Engineer: The target is a DUF3515 domain-containing protein from Intrasporangiaceae, possibly just one domain of it: MLSACTHAPEVALAPQASAPVCASAAWPASVSGNTRAATQPEDPSVAAWGDPAIIARCGMDPLAPTTQDCVTVDGVDWVVRPLSDGSAATTYGRDPAIEVLAPGTYGAVPLLLPAFTAVARSLPANGRHCS

The starting binder is a nanobody, numbered sequentially along its chain: QVQLVESGGGLVQAGDSLRLACAASGITDSNYVIGWFRQAPGKEREYIARITWSGGRPYYADSVKGRYTISRDNAKNTAYLQMNSLKPEDTANYYCAARHPFVRSDTVKAYEYWGQGTQVTVSS

Structure prediction before any mutation:
Amino acid sequence: MLSACTHAPEVALAPQASAPVCASAAWPASVSGNTRAATQPEDPSVAAWGDPAIIARCGMDPLAPTTQDCVTVDGVDWVVRPLSDGSAATTYGRDPAIEVLAPGTYGAVPLLLPAFTAVARSLPANGRHCS
Amino acid sequence: QVQLVESGGGLVQAGDSLRLACAASGITDSNYVIGWFRQAPGKEREYIARITWSGGRPYYADSVKGRYTISRDNAKNTAYLQMNSLKPEDTANYYCAARHPFVRSDTVKAYEYWGQGTQVTVSS
Repeated sequence: MLSACTHAPEVALAPQASAPVCASAAWPASVSGNTRAATQPEDPSVAAWGDPAIIARCGMDPLAPTTQDCVTVDGVDWVVRPLSDGSAATTYGRDPAIEVLAPGTYGAVPLLLPAFTAVARSLPANGRHCS
Repeated sequence: QVQLVESGGGLVQAGDSLRLACAASGITDSNYVIGWFRQAPGKEREYIARITWSGGRPYYADSVKGRYTISRDNAKNTAYLQMNSLKPEDTANYYCAARHPFVRSDTVKAYEYWGQGTQVTVSS
């Protein structure tokens, strides 16, 4: 029980974090039963939930075509990348893109992605889709 | 793969300064956090400092605040620990480590990647 030193997730802002669409991102109030957590820095383009934190960033540069797993959730395409202790999912076919980082304790990352559909749909499409 | 290699350890006298380096490779996520830990003989590994990889924001344990400075050089993919006013109590193996930002604590378990350590010995 020595987790009293819990701190806000420390997050780098994305390259296009200041884009108007990211400044107005309508992040969900909860993700997988977890409520919002403050981030360092605080910025409209980033959001976090829970402990350990699920972290979302708006303003990523669009992904190039890739052989990594691509999934469609609520009509939004995402590329999923494994991490050593979790997963990352980045919208495919949007500019700017959203990236979601999720620790492995919350299960498969596509199960979290419906919470981000509204924000993802607000991003301009560039015409590319999962194949 | 993330790989971490510490350097700069050695034998110094009390009151001296020493700079440790942590060369990192394979970092593909700009949000990694680099931490420094130390382990004195017969003791558990102790968190001492961390820095965010892309933002460069430093944090310190109370035991070293004011005497140690953590920094980062993105061009060299290297984090540094500057240790000033060294005391015999600072004698330890110093480890560099990395974790993802979704981990919200700085326990040993929180860090996934570890270097092999560099010994610092402070004589009186």

Where does it sit?

Analyst: Against the target's loop residues from Cys5 to Ala12, Gly50 to Ala53, and Ser84 and Asp85, and nearby strand residues including Ile55, Arg57, Arg81, Leu83 and Glu99. All structures and effects on binding here are computed, and none has been tested experimentally. Each variant is compared with the reference, the best design so far.

Engineer: Is the p.Asn31Thr variant, in CDR1, a stronger binder?

Analyst: No, it's predicted to be weaker. The binder's Asn31 hydrogen-bonds to the backbone of target Ala12, and with threonine no reliable pose emerges. The shorter, branched side chain may not reach that backbone.

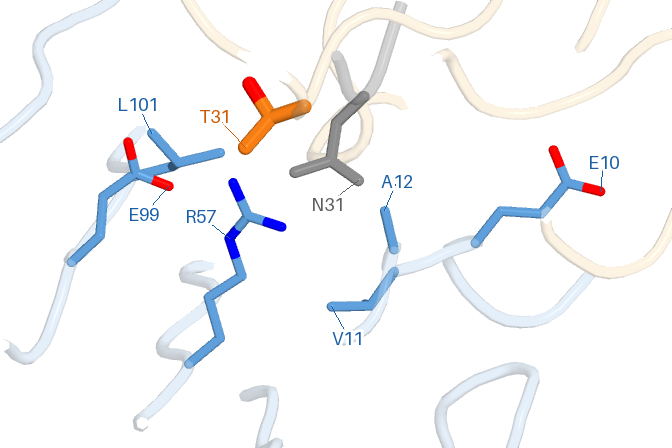
p.Asn31Thr near target Glu10, Val11 and Ala12, with the old side chain gray, the new one orange and target residues blue. Each close-up shows one of several predicted models, with close polar atoms joined by dashes; some don't hold up in repeat predictions, and the text doesn't count them.

Engineer: Can p.Tyr59Val, in CDR2, out-bind the reference?

Analyst: No, it's expected to fall short. The tyrosine rests against target Glu10, while the valine variant has no dependable placement. Valine is probably too small to replace the ring's surface.

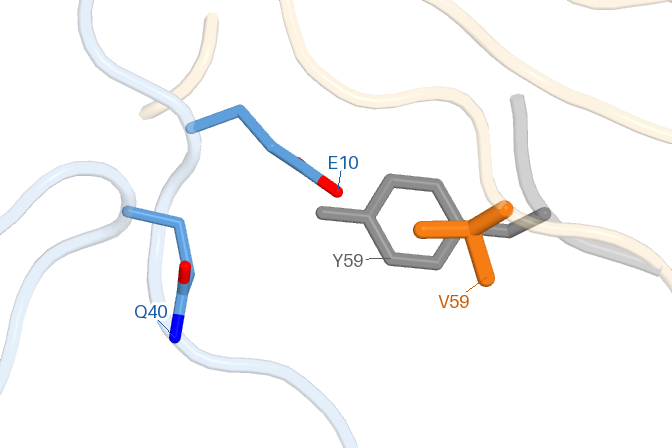
p.Tyr59Val with target Glu10 and Gln40.

Engineer: True or false: p.Asp106Asn, in CDR3, changes binding very little.

Analyst: False; predicted binding deteriorates. The aspartate hydrogen-bonds to target His7, and asparagine leaves the docking uncertain. Since asparagine is similar in size and can also hydrogen-bond, the negative charge may be what matters.

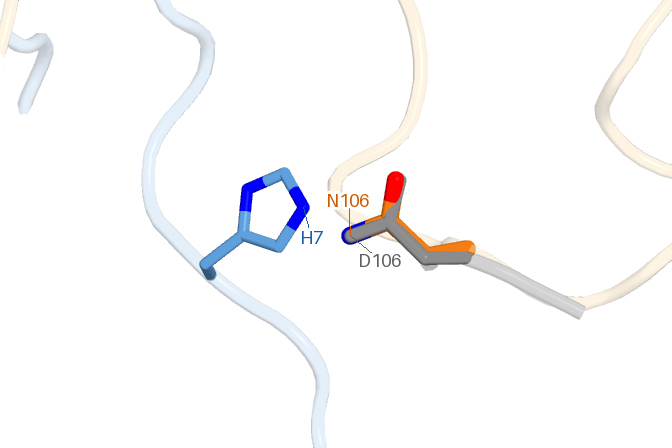
p.Asp106Asn laid onto the earlier design's pose, beside target His7.

Engineer: Could p.Pro101Thr, also in CDR3, boost affinity?

Analyst: No, it's predicted to reduce it. The proline lies against Ile55 on a target strand, and the variant finds no convincing pose. Proline restricts the backbone, so replacing it may loosen CDR3.

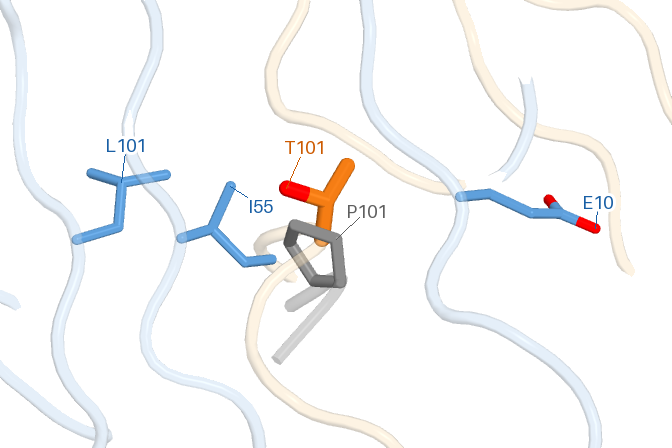
p.Pro101Thr with target Glu10, Ile55 and Leu101.

Engineer: Is p.Ser30Glu, in CDR1, a stronger binder?

Analyst: Yes, it's predicted to be stronger. Serine only grazes target Ala12 and Arg57, whereas glutamate packs against Arg57 and forms a salt bridge with it. Its extra length and negative charge seem to suit that arginine. The binder's Arg104 also gains packing against target His7. This variant becomes the reference.

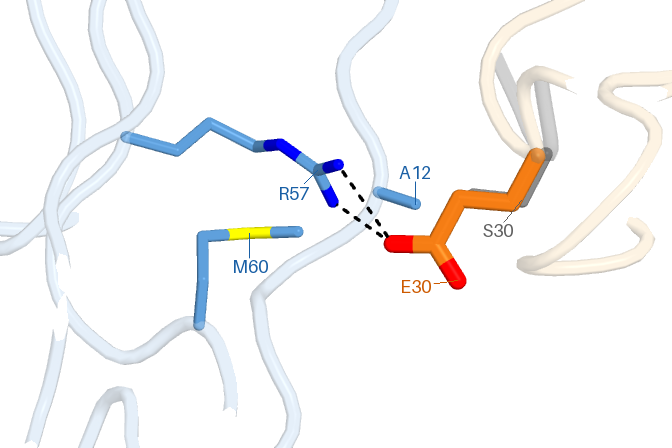
p.Ser30Glu with target Ala12, Arg57 and Met60.

Engineer: Can p.Arg104Leu, in CDR3, out-bind that reference?

Analyst: No, it's expected to fall far short. The arginine packs against target Thr6, His7, Pro9 and Asp51, pairs backbone to backbone with His7, and also hydrogen-bonds to the backbones of His7 and Gly50. Leucine yields no reliable pose, plausibly because it lacks both the reach and the side-chain hydrogen-bond donors.

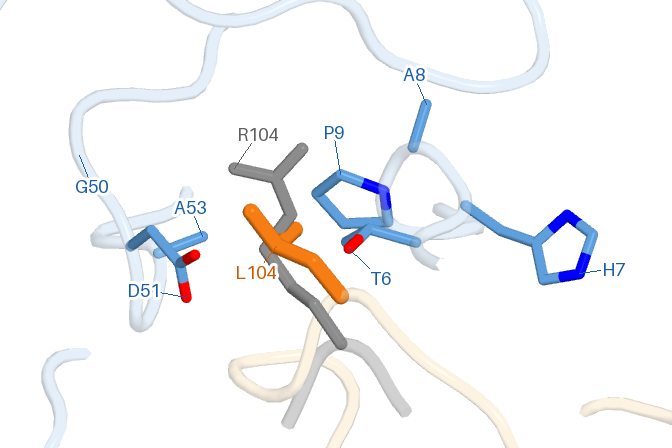
p.Arg104Leu among target Thr6, His7, Pro9, Gly50 and Asp51.

Engineer: True or false: p.Gly55Tyr, in CDR2, changes binding very little.

Analyst: False; modeled binding deteriorates. Glycine just brushes target Ala12 and tyrosine packs against it, but the binder's Arg99 loses its salt bridge to target Glu10. That loss may not be the cause, since tyrosine could also strain a turn that prefers glycine.

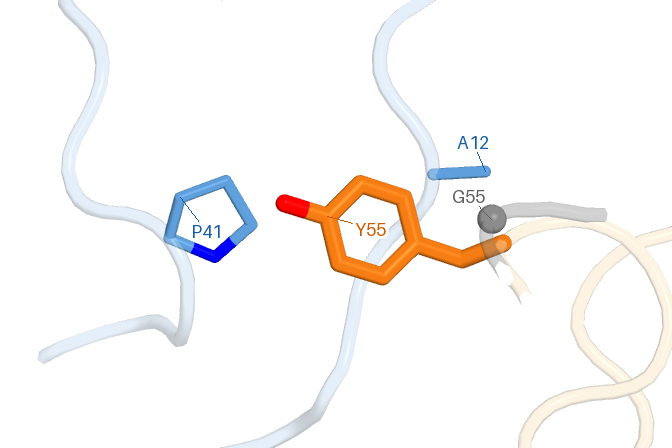
p.Gly55Tyr with target Ala12 and Pro41.

Engineer: Could p.Asp29Trp, in CDR1, boost affinity?

Analyst: No, it's predicted to reduce it sharply. The aspartate sits near the like charge of target Glu99, yet replacing it with tryptophan leaves no credible pose. A bulky ring may fit this charged patch poorly, though the old contact doesn't explain the loss.

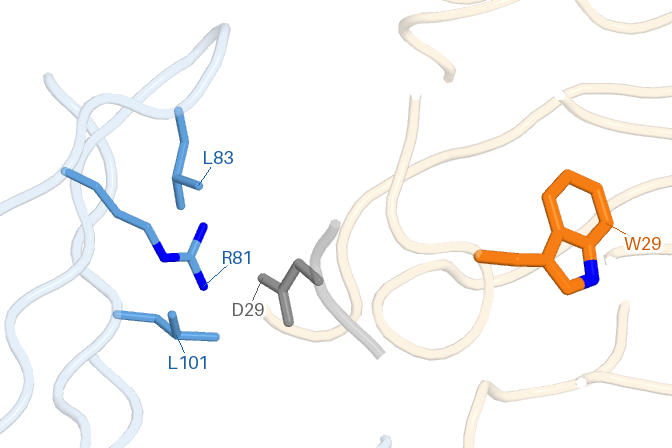
p.Asp29Trp laid onto the earlier design's pose, near target Arg81, Leu83 and Leu101.

Engineer: Is p.Arg99Lys, in CDR3, a stronger binder?

Analyst: Yes, stronger in the prediction. Arginine forms a salt bridge with target Glu10, while lysine instead hydrogen-bonds to target His7. The binder's Arg50 gains packing against Glu10, and its Asp106 loses the hydrogen bond to His7. The slimmer lysine may let these residues settle better while keeping a positive charge. It joins Glu30 in the reference.

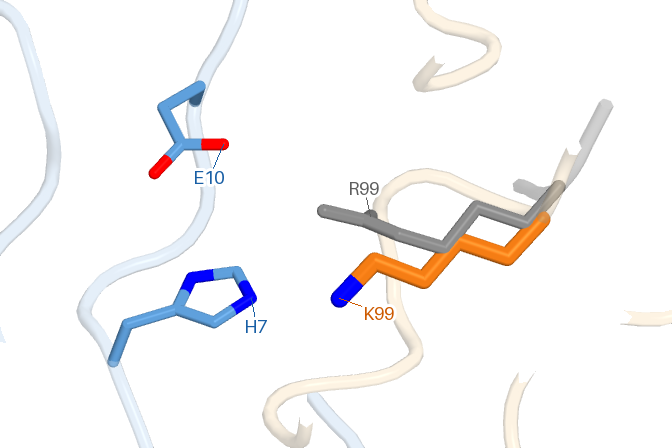
p.Arg99Lys with target His7 and Glu10.

Engineer: Can p.Pro101Gly out-bind the new reference?

Analyst: No, it's expected to fall well short. Proline packs against target Ile55, and with glycine the binder's placement becomes unclear. As with threonine, the likely cost is lost rigidity, and glycine frees the backbone even more.

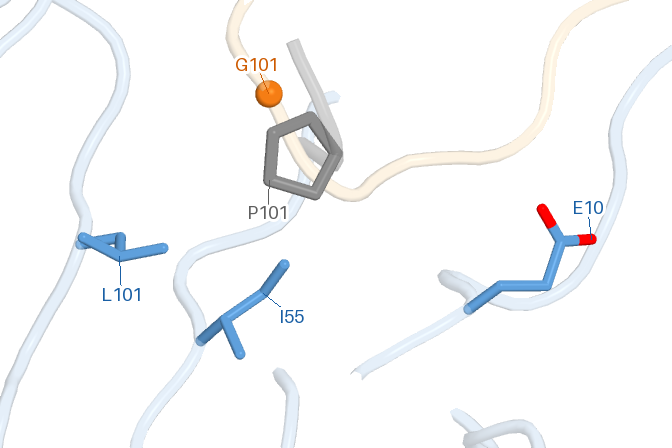
p.Pro101Gly laid onto the earlier design's pose, near target Glu10, Ile55 and Leu101.

Engineer: True or false: p.Asp106Gln changes binding very little.

Analyst: False; predicted binding deteriorates greatly. The aspartate now only skims target Cys5 and His7, yet glutamine gives no trustworthy pose. Such light contact doesn't account for that. Both amides remove the charge, which may help organize CDR3 itself.

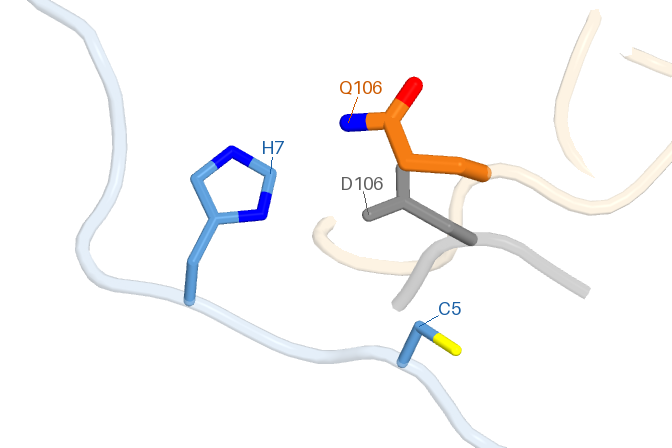
p.Asp106Gln with target Cys5 and His7.

Engineer: Could p.Ser105Gly, next door, boost affinity?

Analyst: No, a large drop is predicted. Serine has only glancing contact with target Cys5 and His7, but the glycine variant doesn't dock convincingly. Added flexibility might unsettle the binder's neighboring Arg104.

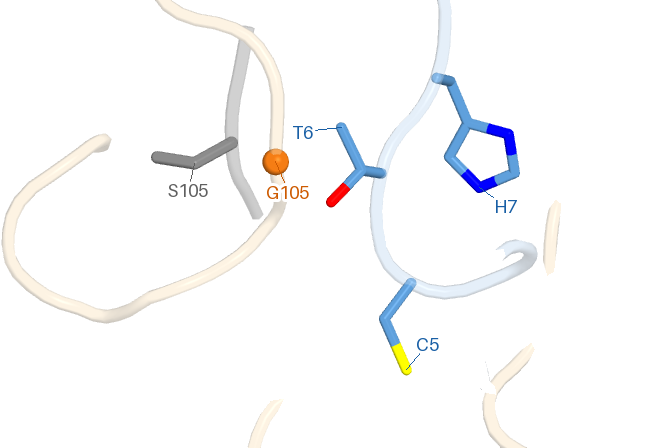
p.Ser105Gly with target Cys5, Thr6 and His7.

Engineer: Is p.Ser54Gly, in CDR2, a stronger binder?

Analyst: No, it's modeled as weaker. Serine brushes target Ala12, and glycine makes no consistent contact. So little is lost directly that a floppier CDR2 may be the better explanation.

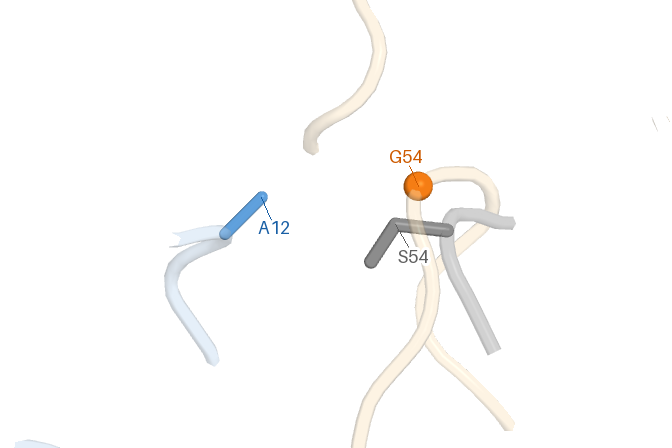
p.Ser54Gly beside target Ala12.

Engineer: Can p.Tyr32Leu, in CDR1, out-bind the reference?

Analyst: No, a tie is predicted. In the current reference, tyrosine hydrogen-bonds to target Ser84, whereas leucine has no lasting contact with the target. That bond appears dispensable, perhaps because water can satisfy the serine instead. The reference keeps Tyr32.

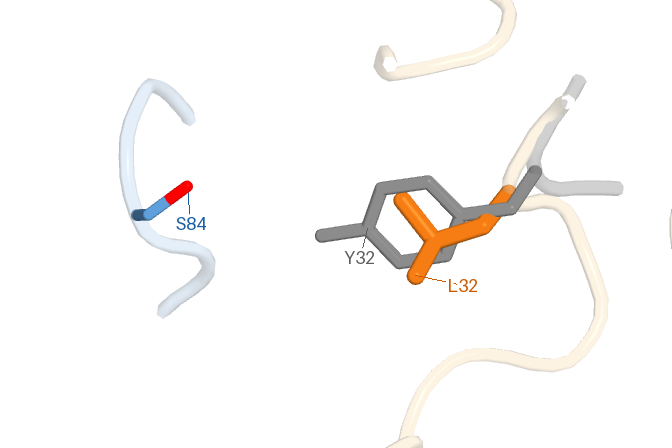
p.Tyr32Leu beside target Ser84.

Engineer: True or false: p.Thr52Ile, in CDR2, changes binding very little.

Analyst: False; predicted binding improves. Threonine packs against target Glu10, and isoleucine covers Ala12 as well. It keeps the branched shape while adding nonpolar surface, which probably suits alanine's methyl group. Elsewhere, the binder's Asp29 gains a salt bridge with target Arg81, and its Pro101 no longer packs against target Ile55. Ile52 is carried into the reference.

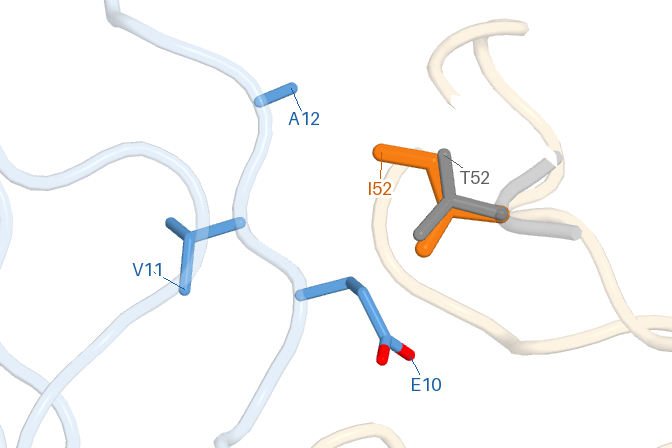
p.Thr52Ile with target Glu10, Val11 and Ala12.

Engineer: Could p.Tyr113His, in CDR3, boost affinity?

Analyst: No, binding is expected to stay level. Either ring only grazes target Ser84, which suggests this position contributes little. The binder's Glu30 gains packing against target Arg57 without a clear benefit, so Tyr113 stays.

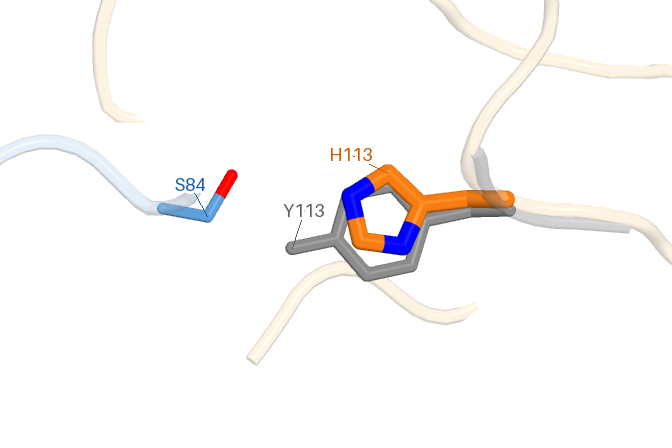
p.Tyr113His beside target Ser84.

Engineer: Is p.Asp106Gln a stronger binder now that Ile52 is in place?

Analyst: No, it's predicted to be much weaker. Aspartate makes only faint contact with target His7, and glutamine again leaves the pose unresolved. This fits a role in shaping CDR3, although the contacts can't establish it.

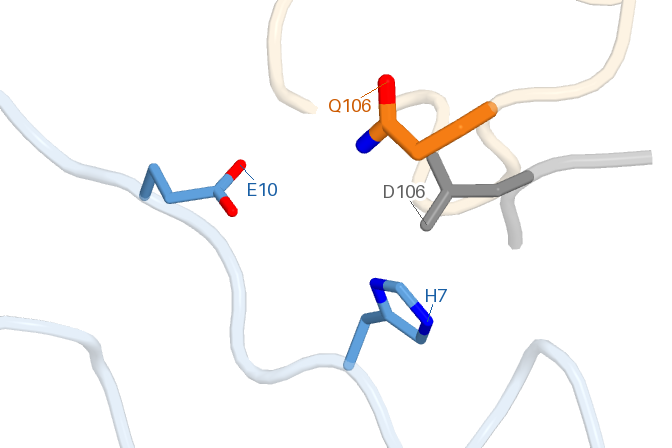
p.Asp106Gln with target His7 and Glu10.

Engineer: And can p.Pro101Gly out-bind this reference?

Analyst: No, it falls far short in the prediction. Proline lightly touches target Pro9, Ile55 and Leu101. With glycine the binder shifts, and this position skims target Leu83, Ser84 and Asp85 instead.

The binder's Asn31 trades its bond to the target's Ala12 backbone for packing against Leu83 and a hydrogen bond to Glu99, and its Lys99 forms a salt bridge with target Asp85. Meanwhile, the binder's Arg50 and Ile52 lose their packing against target His7 and Ala12, respectively. Since proline contributes so little contact here, its value probably lies in holding CDR3's shape.

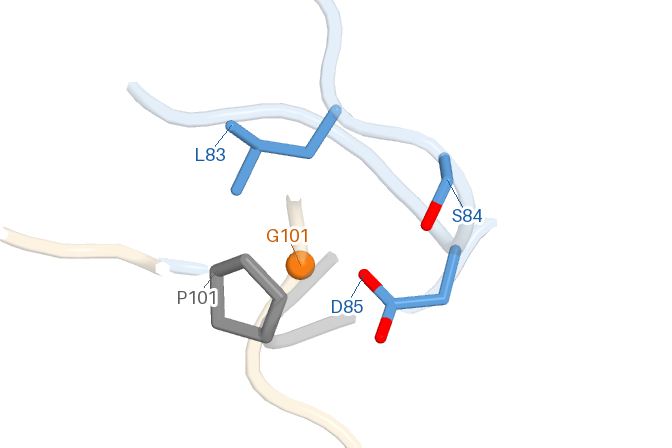
p.Pro101Gly with the old binder laid onto the new pose, near target Leu83, Ser84 and Asp85.

Engineer: Which design is best overall?

Analyst: The one carrying p.Ser30Glu, p.Arg99Lys and p.Thr52Ile. It's predicted to bind far better than the start, with moderate confidence in the modeled interface. Its sequence is: QVQLVESGGGLVQAGDSLRLACAASGITDENYVIGWFRQAPGKEREYIARIIWSGGRPYYADSVKGRYTISRDNAKNTAYLQMNSLKPEDTANYYCAAKHPFVRSDTVKAYEYWGQGTQVTVSS

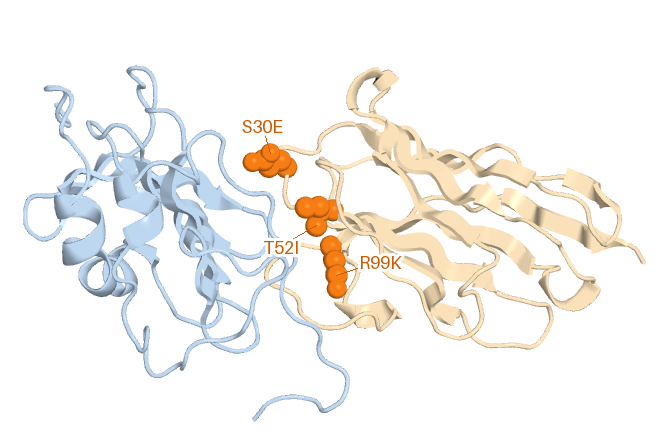
The final complex, with the target pale blue, the binder pale orange and side chains that differ from the start as orange spheres.

Engineer: So what does this target want from a binder?

Analyst: The predictions favor a firm hold on its loop from His7 to Ala12. On the binder, that means a long hydrogen-bond donor at Arg104, lysine over arginine at position 99, and asparagine at 31 to reach the target's backbone. Around target Glu10, they favor nonpolar bulk at Ile52 and an aromatic ring at Tyr59, alongside the salt bridge from Arg50. The binder's acidic Glu30 and Asp29 complement target Arg57 and Arg81.

The binder's Phe102 also pairs backbones with target Ala53 and packs against Ala53, Asp85, Gly86, Ala102 and Pro103, while its His100 and Glu112 hydrogen-bond to target Ser84. Those binder positions, like Arg50, aren't varied here, so their preferences remain open.

The predictions argue against replacing the binder's Pro101, swapping Asp106 for an amide, putting glycine at 54 or 105, or adding large rings at 29 or 55. Positions 32 and 113 look more tolerant. Light contact alone doesn't make a residue safe to change, because it may be keeping a binding loop in shape.